# Substitutions in a minibinder against HPr

The target is the phosphocarrier protein HPr from Clostridia.

Target sequence: MIERSFILKDEMGLHARPAAMLMVRMLHVSSSVEIICGDRRADGKDVMSIMAMNTVAGDEVTFRIDGPDEDAAMKEVESVLAADA

Starting binder: SVRRNKAQLEALIKELKRLLQKLKNQGKHPNIVKALEKLVKMIEKKIKESVAEGNEGAMRTLIDLISVVIEIIRNIVAQ

Computed backbone of the complex, before any changes:
């Protein structure tokens, strides 16, 4: 299990586009992916749960990834979030 | 309006299903197809709920989401 935190740069936070990109990228991943922002939690493989978090720019989100491909999965998360910056 | 948003949702989900079948026929991405089939089922349920409730905000959110997913699938299919 690994964790990493990111500060969201997109004014709309994890809106439809980054949320859908995360879901698609995480669907190739065997590891579980949890996204945490304050009291809110989302499944990184479930676009509706990600959008329901209602994040905005400046929010700190933590990705908790647990499984055999957790390191590769975290690199995919970094790629999606960097592209959305 | 609810009526306009409903018509748009119906058109978008029809196009999403068409693209998903096209992606499935390519045979290159079976895991993505499986996950997208589950997403389509969830989206259809959310459409019914938002229309029944007259929740235009939820309808607009679904319109945005379906539009983005269509764009993503189009890019995958073009590969």
């Amino acid at each position: 299990m690994i964790e990493r935190s990111f500060i969201l740069k997109d004014e709309m936070g994890l809106h439809a586009r980054p949320a859908a990109m995360l879901m698609v990228r995480m669907l190739h991943v065997s590891s579980s992916v949890e996204i945490i922002c304050g009291d809110r939690r989302a499944d990184g493989k479930d676009v509706m749960s990600i959008m329901a978090m209602n994040t905005v720019a400046g929010d700190e989100v933590t990705f908790r990834i647990d499984g055999p491909d957790e390191d590769a999965a975290m690199k995919e998360v970094e790629s999606v979030l960097a592209a959305d910056a | 309006s609810v009526r306009r948003n409903k018509a748009q949702l119906e058109a978008l989900i029809k196009e999403l299903k068409r693209l998903l079948q096209k992606l499935k026929n390519q045979g290159k991405h079976p895991n993505i197809v499986k996950a997208l089939e589950k997403l389509v089922k969830m989206i259809e349920k959310k459409i019914k709920e938002s229309v029944a409730e007259g929740n235009e905000g939820a309808m607009r959110t679904l319109i945005d989401l379906i539009s983005v997913v269509i764009e993503i699938i189009r890019n995958i299919v073009a590969q």

All structures and effects described here are computed predictions, unconfirmed by experiment.

## Step 1: Leu36→Phe/Leu62→Glu

Binder Leu36, in helix 2, grazes target Met23, and binder Leu62, in helix 3, grazes target Met48. The binder with Leu36→Phe/Leu62→Glu is predicted to underperform the starting design, which remains the current lead. The variant cannot be placed reliably on the target, so its contacts are unknown. A bulky ring or a charge beside a nonpolar surface could be responsible, but the two effects cannot be separated.

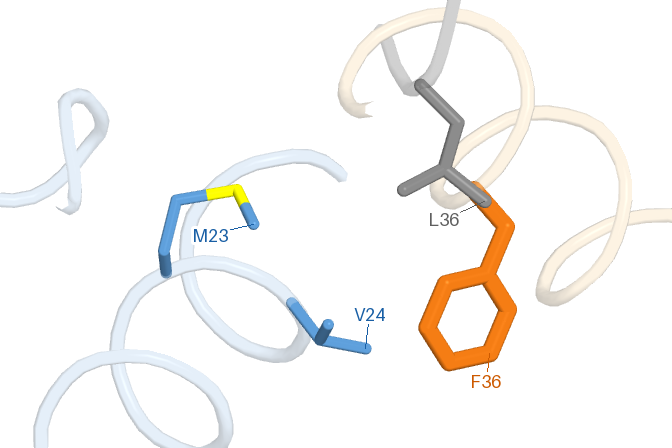
Leu36→Phe near target Met23 and Val24, with the old side chain in gray, the new one in orange and target residues in blue. These views use one predicted model apiece and draw its polar contacts as dashes; only those that persist from model to model count as bonds in the text.

## Step 2: Glu71→Arg

Glu71, in binder helix 3, forms a salt bridge with target Arg17. The predicted effect of Glu71→Arg on binding, judged against the current lead, is a reduction, and glutamate stays. No dependable model of the complex emerges. The likely cause is the charge reversal, which replaces an attractive pairing with two positive side chains that repel each other.

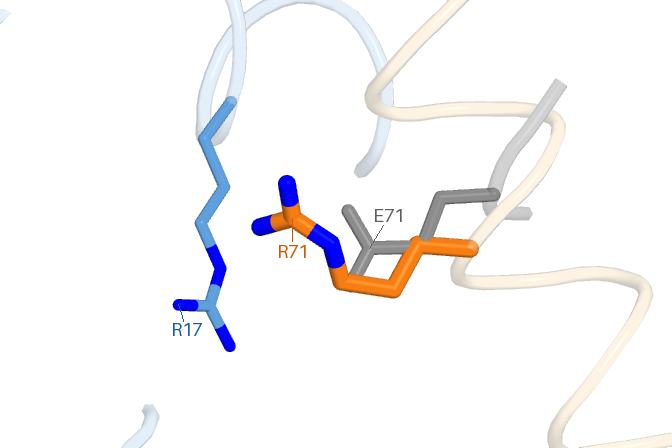
Glu71→Arg with target Arg17.

## Step 3: Met42→Arg

Met42, in binder helix 2, rests against target Met48. The entry for Met42→Arg lists its computed effect on binding as strongly favorable, and the variant becomes the current lead. Arg42 keeps the Met48 contact and adds a salt bridge to Asp46, in a target loop, while binder Leu39 now also reaches Met48. Arginine probably suits this spot because its long stem can lie along the methionine while its charged tip meets the aspartate.

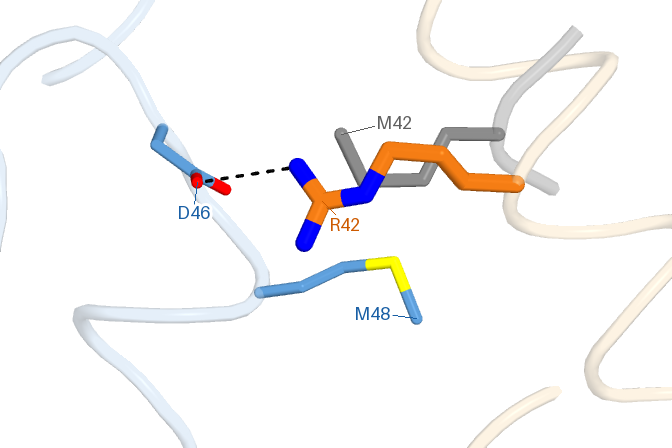
Met42→Arg with target Asp46 and Met48.

## Step 4: Arg42→Leu

Binder Arg42 pairs with target Asp46 and lies against target Met48. The Arg42→Leu variant's predicted affinity sinks far below that of the current lead, so arginine is retained. Leucine still touches Met48, but the salt bridge disappears, as does the contact between binder Leu39 and Met48. Methionine and leucine both offer nonpolar contact and both fare much worse than arginine, which points to the charge pair as the valuable feature.

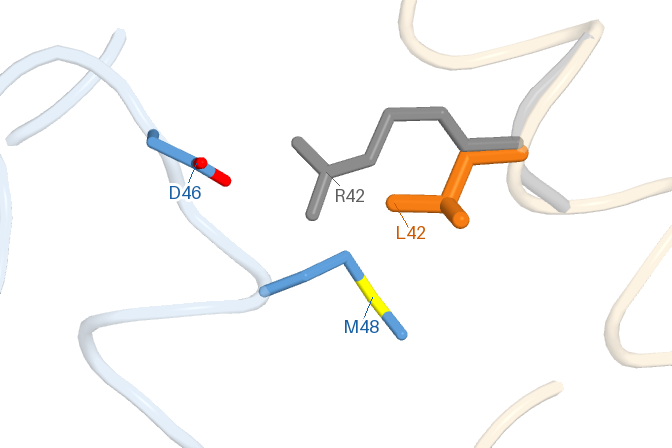
Arg42→Leu with target Asp46 and Met48.

## Step 5: Ile32→Trp

Ile32, in binder helix 2, sits against target His28. With Ile32→Trp, modelled binding goes down sharply, and the substitution is dropped. Tryptophan keeps the His28 contact and also reaches target Val24, so the contacts alone do not explain the loss. The large, rigid ring may be hard to accommodate without disturbing the fit nearby.

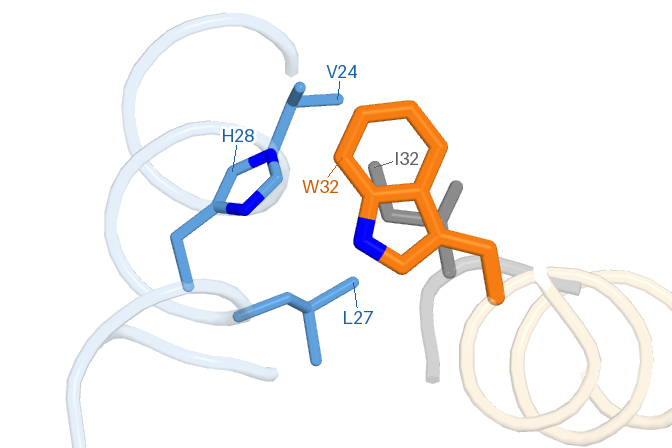
Ile32→Trp with target Val24, Leu27 and His28.

## Step 6: Gly57→Ala

Gly57, in binder helix 3, has no consistent contact with the target. As far as binding HPr goes, Gly57→Ala is predicted to be neutral, and the current lead keeps glycine. Alanine does not engage the target either. It generally favors a helix more than glycine does, but any such benefit seems to matter little here.

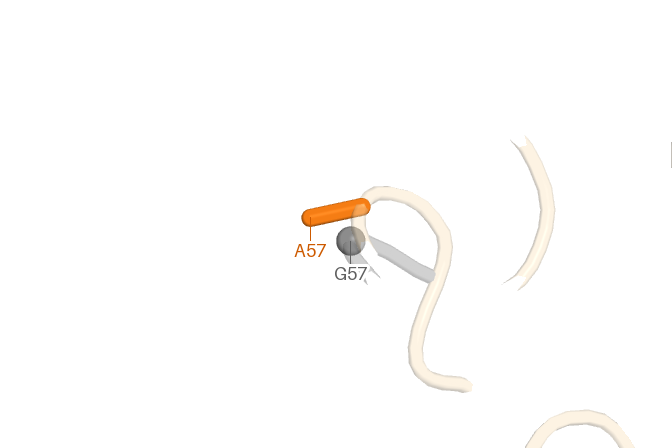
Gly57→Ala, with no target residue close enough to be drawn.

## Step 7: Ile76→Met

Ile76, near the end of binder helix 3, makes only glancing contact with target Val24. The binder with Ile76→Met is predicted to outbind the current lead and takes its place. Met76 also just brushes Val24, but binder Ile43, in helix 2, now settles against target Met48. The local contact offers no explanation. A flexible, unbranched side chain may let the helices seat a little differently.

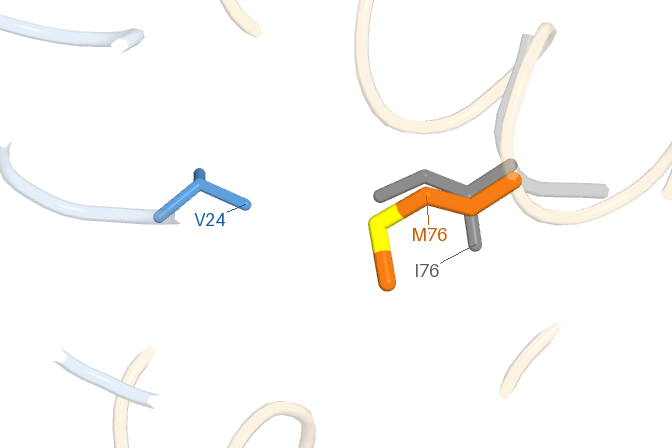
Ile76→Met with target Val24.

## Step 8: Val68→Ala

In the current lead, Val68 of helix 3 leans on target Arg17. The computed effect of Val68→Ala on binding is an improvement, and the substitution is carried forward. Ala68 sits against target Ala16, while binder Leu39 loses its contact with target Met48. Alanine suits a helix better than β-branched valine does, which may account for the gain even though the interface adds little new contact.

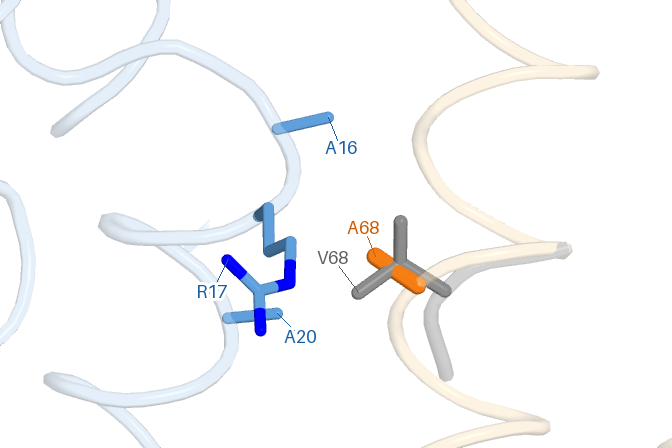
Val68→Ala with target Ala16, Arg17 and Ala20.

## Step 9: His29→Tyr/Val69→Leu

His29, in the binder loop before helix 2, lightly touches target His28, and Val69, in binder helix 3, only just reaches target Ala20. The entry for His29→Tyr/Val69→Leu lists its predicted effect on binding as favorable, and both substitutions join the current lead. Tyr29 now rests against His28, and Leu69 against Ala20. Each larger side chain plausibly closes a gap, but neither is tested alone, so the gain belongs to the pair.

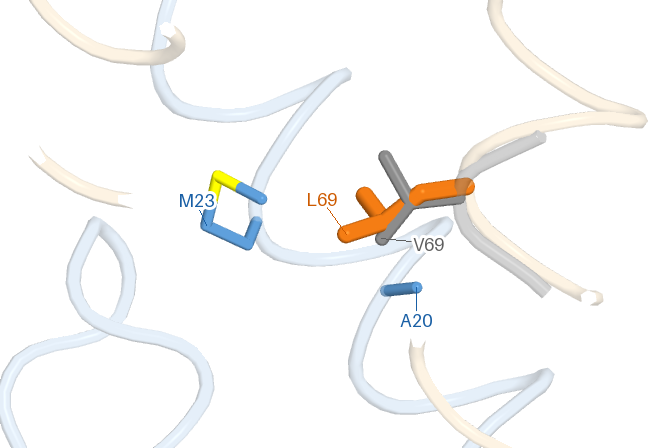
Val69→Leu with target Ala20 and Met23.

## Step 10: Leu65→Phe

Leu65, in binder helix 3, nestles against target Val47 and Met51. The Leu65→Phe variant's affinity is expected to fall far below that of the current lead, and leucine stays. The variant's placement on the target is too uncertain to read contacts from. Since phenylalanine is also hydrophobic, the problem is probably shape: a broad, flat ring may not fit where leucine does.

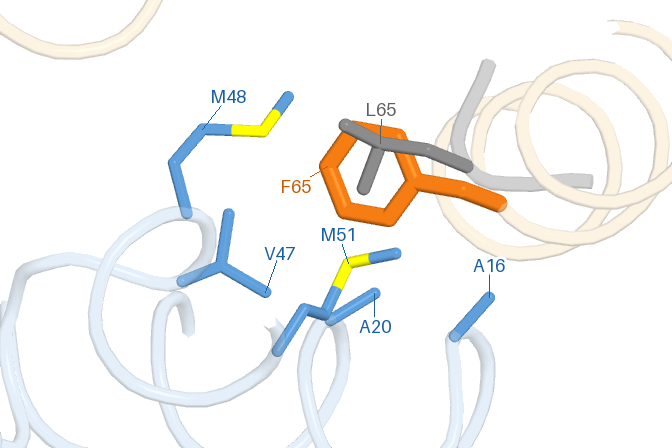
Leu65→Phe with target Ala16, Ala20, Val47, Met48 and Met51.

## Step 11: Thr61→Ser

Thr61, in binder helix 3, skims target Met51. With Thr61→Ser, predicted binding stays put, and the current lead keeps threonine. Serine makes the same marginal contact, and binder Leu39 regains its contact with target Met48 without evident benefit. The methyl group that distinguishes threonine from serine appears to contribute little.

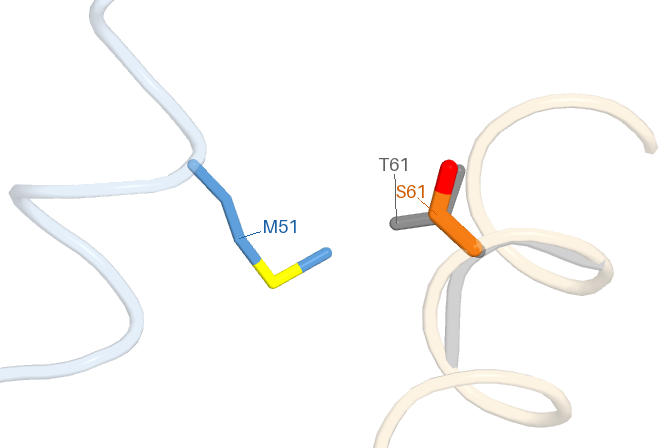
Thr61→Ser with target Met51.

## Step 12: Ala35→Arg

Ala35, in binder helix 2, lies against target Leu27. As far as modelled binding goes, Ala35→Arg is neutral, and it is not carried forward. Arg35 keeps the Leu27 contact, and binder Leu36 now touches that residue too. The position apparently has room for a long side chain, but this arginine forms no salt bridge, which may be why it brings none of the benefit seen at binder position 42.

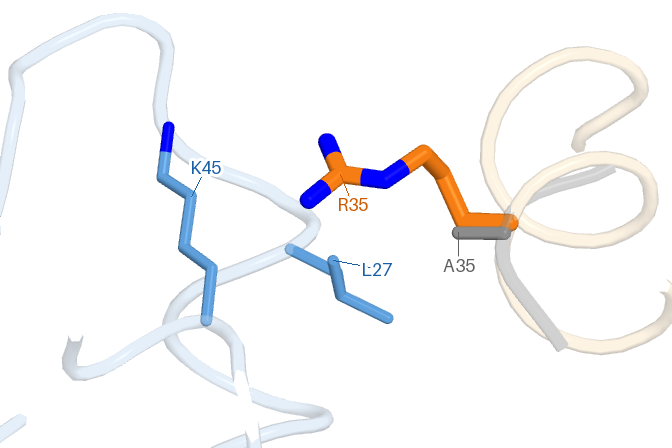
Ala35→Arg with target Leu27 and Lys45.

## Step 13: Ala68→Gln

In the model of the current lead, binder Ala68 now rests against target Arg17. The binder with Ala68→Gln is predicted to match the current lead, so alanine remains. Glutamine touches target Ala16 and Arg17 and forms a hydrogen bond to the latter, while binder Leu69 loses its contact with target Ala20. Gain and loss may cancel. The result also suggests that a longer side chain is acceptable here if it is comfortable in a helix.

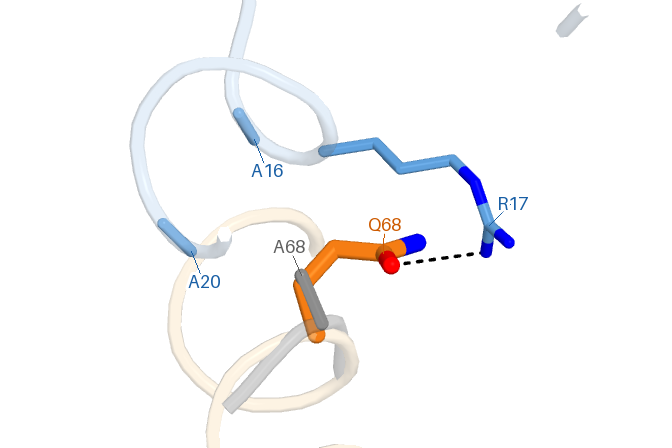
Ala68→Gln with target Ala16, Arg17 and Ala20.

## Step 14: Leu65→Pro

Binder Leu65 covers target Val47 and Met51 from within helix 3. The predicted effect of Leu65→Pro on binding, judged against the current lead, is a large reduction, and the variant is set aside. Proline keeps only the Met51 contact. Binder Arg42 and Ile43 also come away from target Met48, and binder Ala68 from target Arg17. Proline lacks the backbone NH needed for helical hydrogen bonding, so a distorted helix could explain why the losses spread.

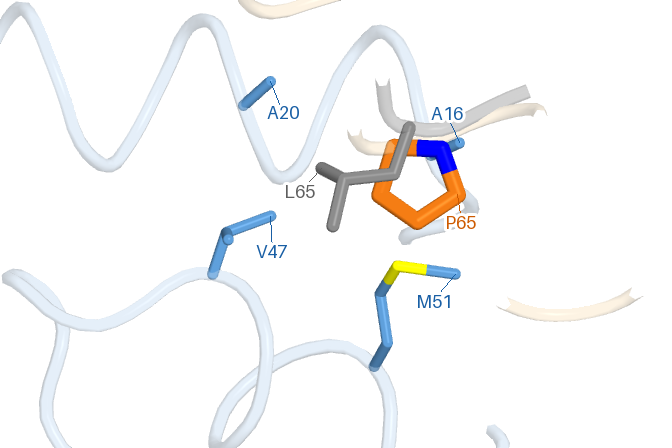
Leu65→Pro with target Ala16, Ala20, Val47 and Met51.

## Step 15: Ile13→Leu

Ile13 lies in binder helix 1 and makes no lasting contact with HPr. The Ile13→Leu variant's computed affinity stays about level with that of the current lead, which keeps isoleucine. Leu13 likewise stays off the target, although binder Lys46 picks up a contact with target Met48. A conservative exchange away from the interface probably leaves the binding surface much as it is.

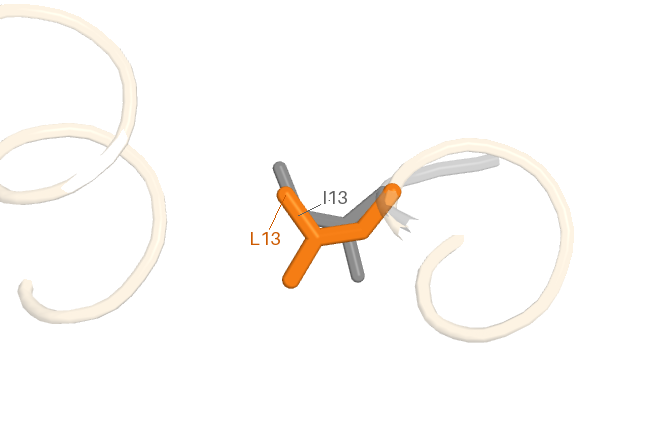
Ile13→Leu, with no target residue near enough to be shown.

## Step 16: Ala68→Gly

Binder Ala68, in helix 3, is in contact with target Arg17. With Ala68→Gly, predicted binding goes down, and alanine is kept. Glycine scarcely reaches Arg17, and a new contact between binder Lys46 and target Met48 does not compensate. Helix preference is a plausible common thread at this position: alanine and glutamine favor helices, whereas valine and especially glycine do so less.

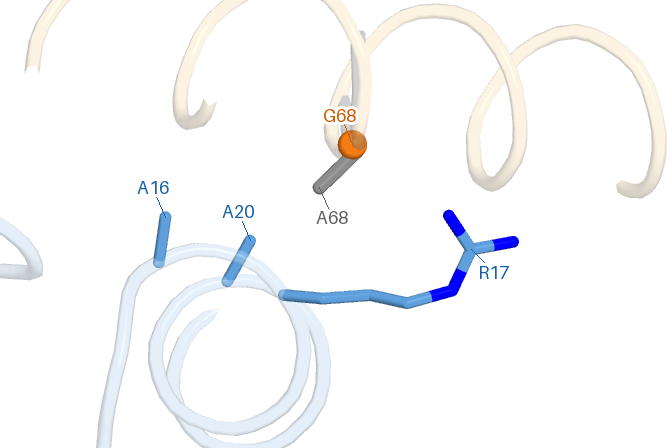
Ala68→Gly with target Ala16, Arg17 and Ala20.

## The resulting design

The best design overall is the lead from step 9, carrying His29→Tyr/Met42→Arg/Val68→Ala/Val69→Leu/Ile76→Met. It is predicted to bind far better than the starting design, and its interface is modelled with confidence.

Final binder: SVRRNKAQLEALIKELKRLLQKLKNQGKYPNIVKALEKLVKRIEKKIKESVAEGNEGAMRTLIDLISALIEIIRNMVAQ

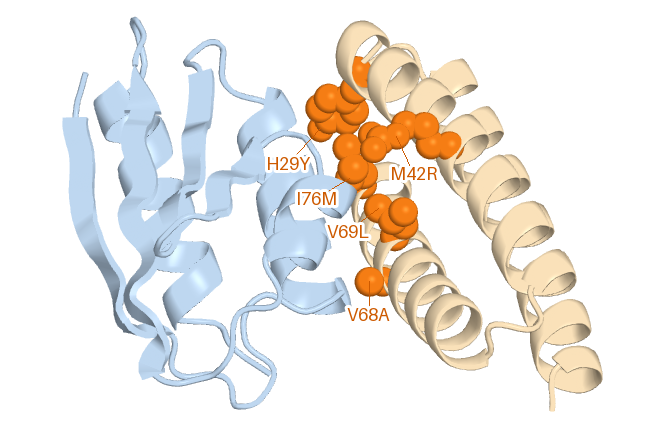
The whole final complex, with the target in pale blue, the binder in pale orange and side chains that differ from the start as orange spheres.

## What this target wants from a binder

The predictions favor two helices that cover a largely nonpolar face of HPr and pair with two of its charges. Binder position 42 does best with arginine, which reaches target Asp46 while lying on target Met48. Binder position 71 favors glutamate over arginine opposite target Arg17.

The nonpolar contacts appear to depend on fit. The models favor binder Leu65 against target Val47 and Met51, and binder Ile32 against target Leu27 and His28. Binder Leu39, Ile43 and Ile72 complete this surface, meeting target Val47, Met48 and the Ala20, Met21 and Val24 patch respectively, although no alternatives are tried there. Binder Tyr29 and Leu69 are favored as a pair, and Met76 helps for reasons that remain unclear. Binder position 68 seems to need a good helix former, with alanine sufficient and glutamine tolerated.

The predictions argue against large aromatic rings at binder positions 32 and 65, proline at 65, glycine or valine at 68, a purely nonpolar side chain at 42, a positive charge at 71, and the combination Leu36→Phe/Leu62→Glu. The substitutions tried at binder positions 13, 35, 57 and 61 make little difference, and an added contact does not by itself mean better predicted binding.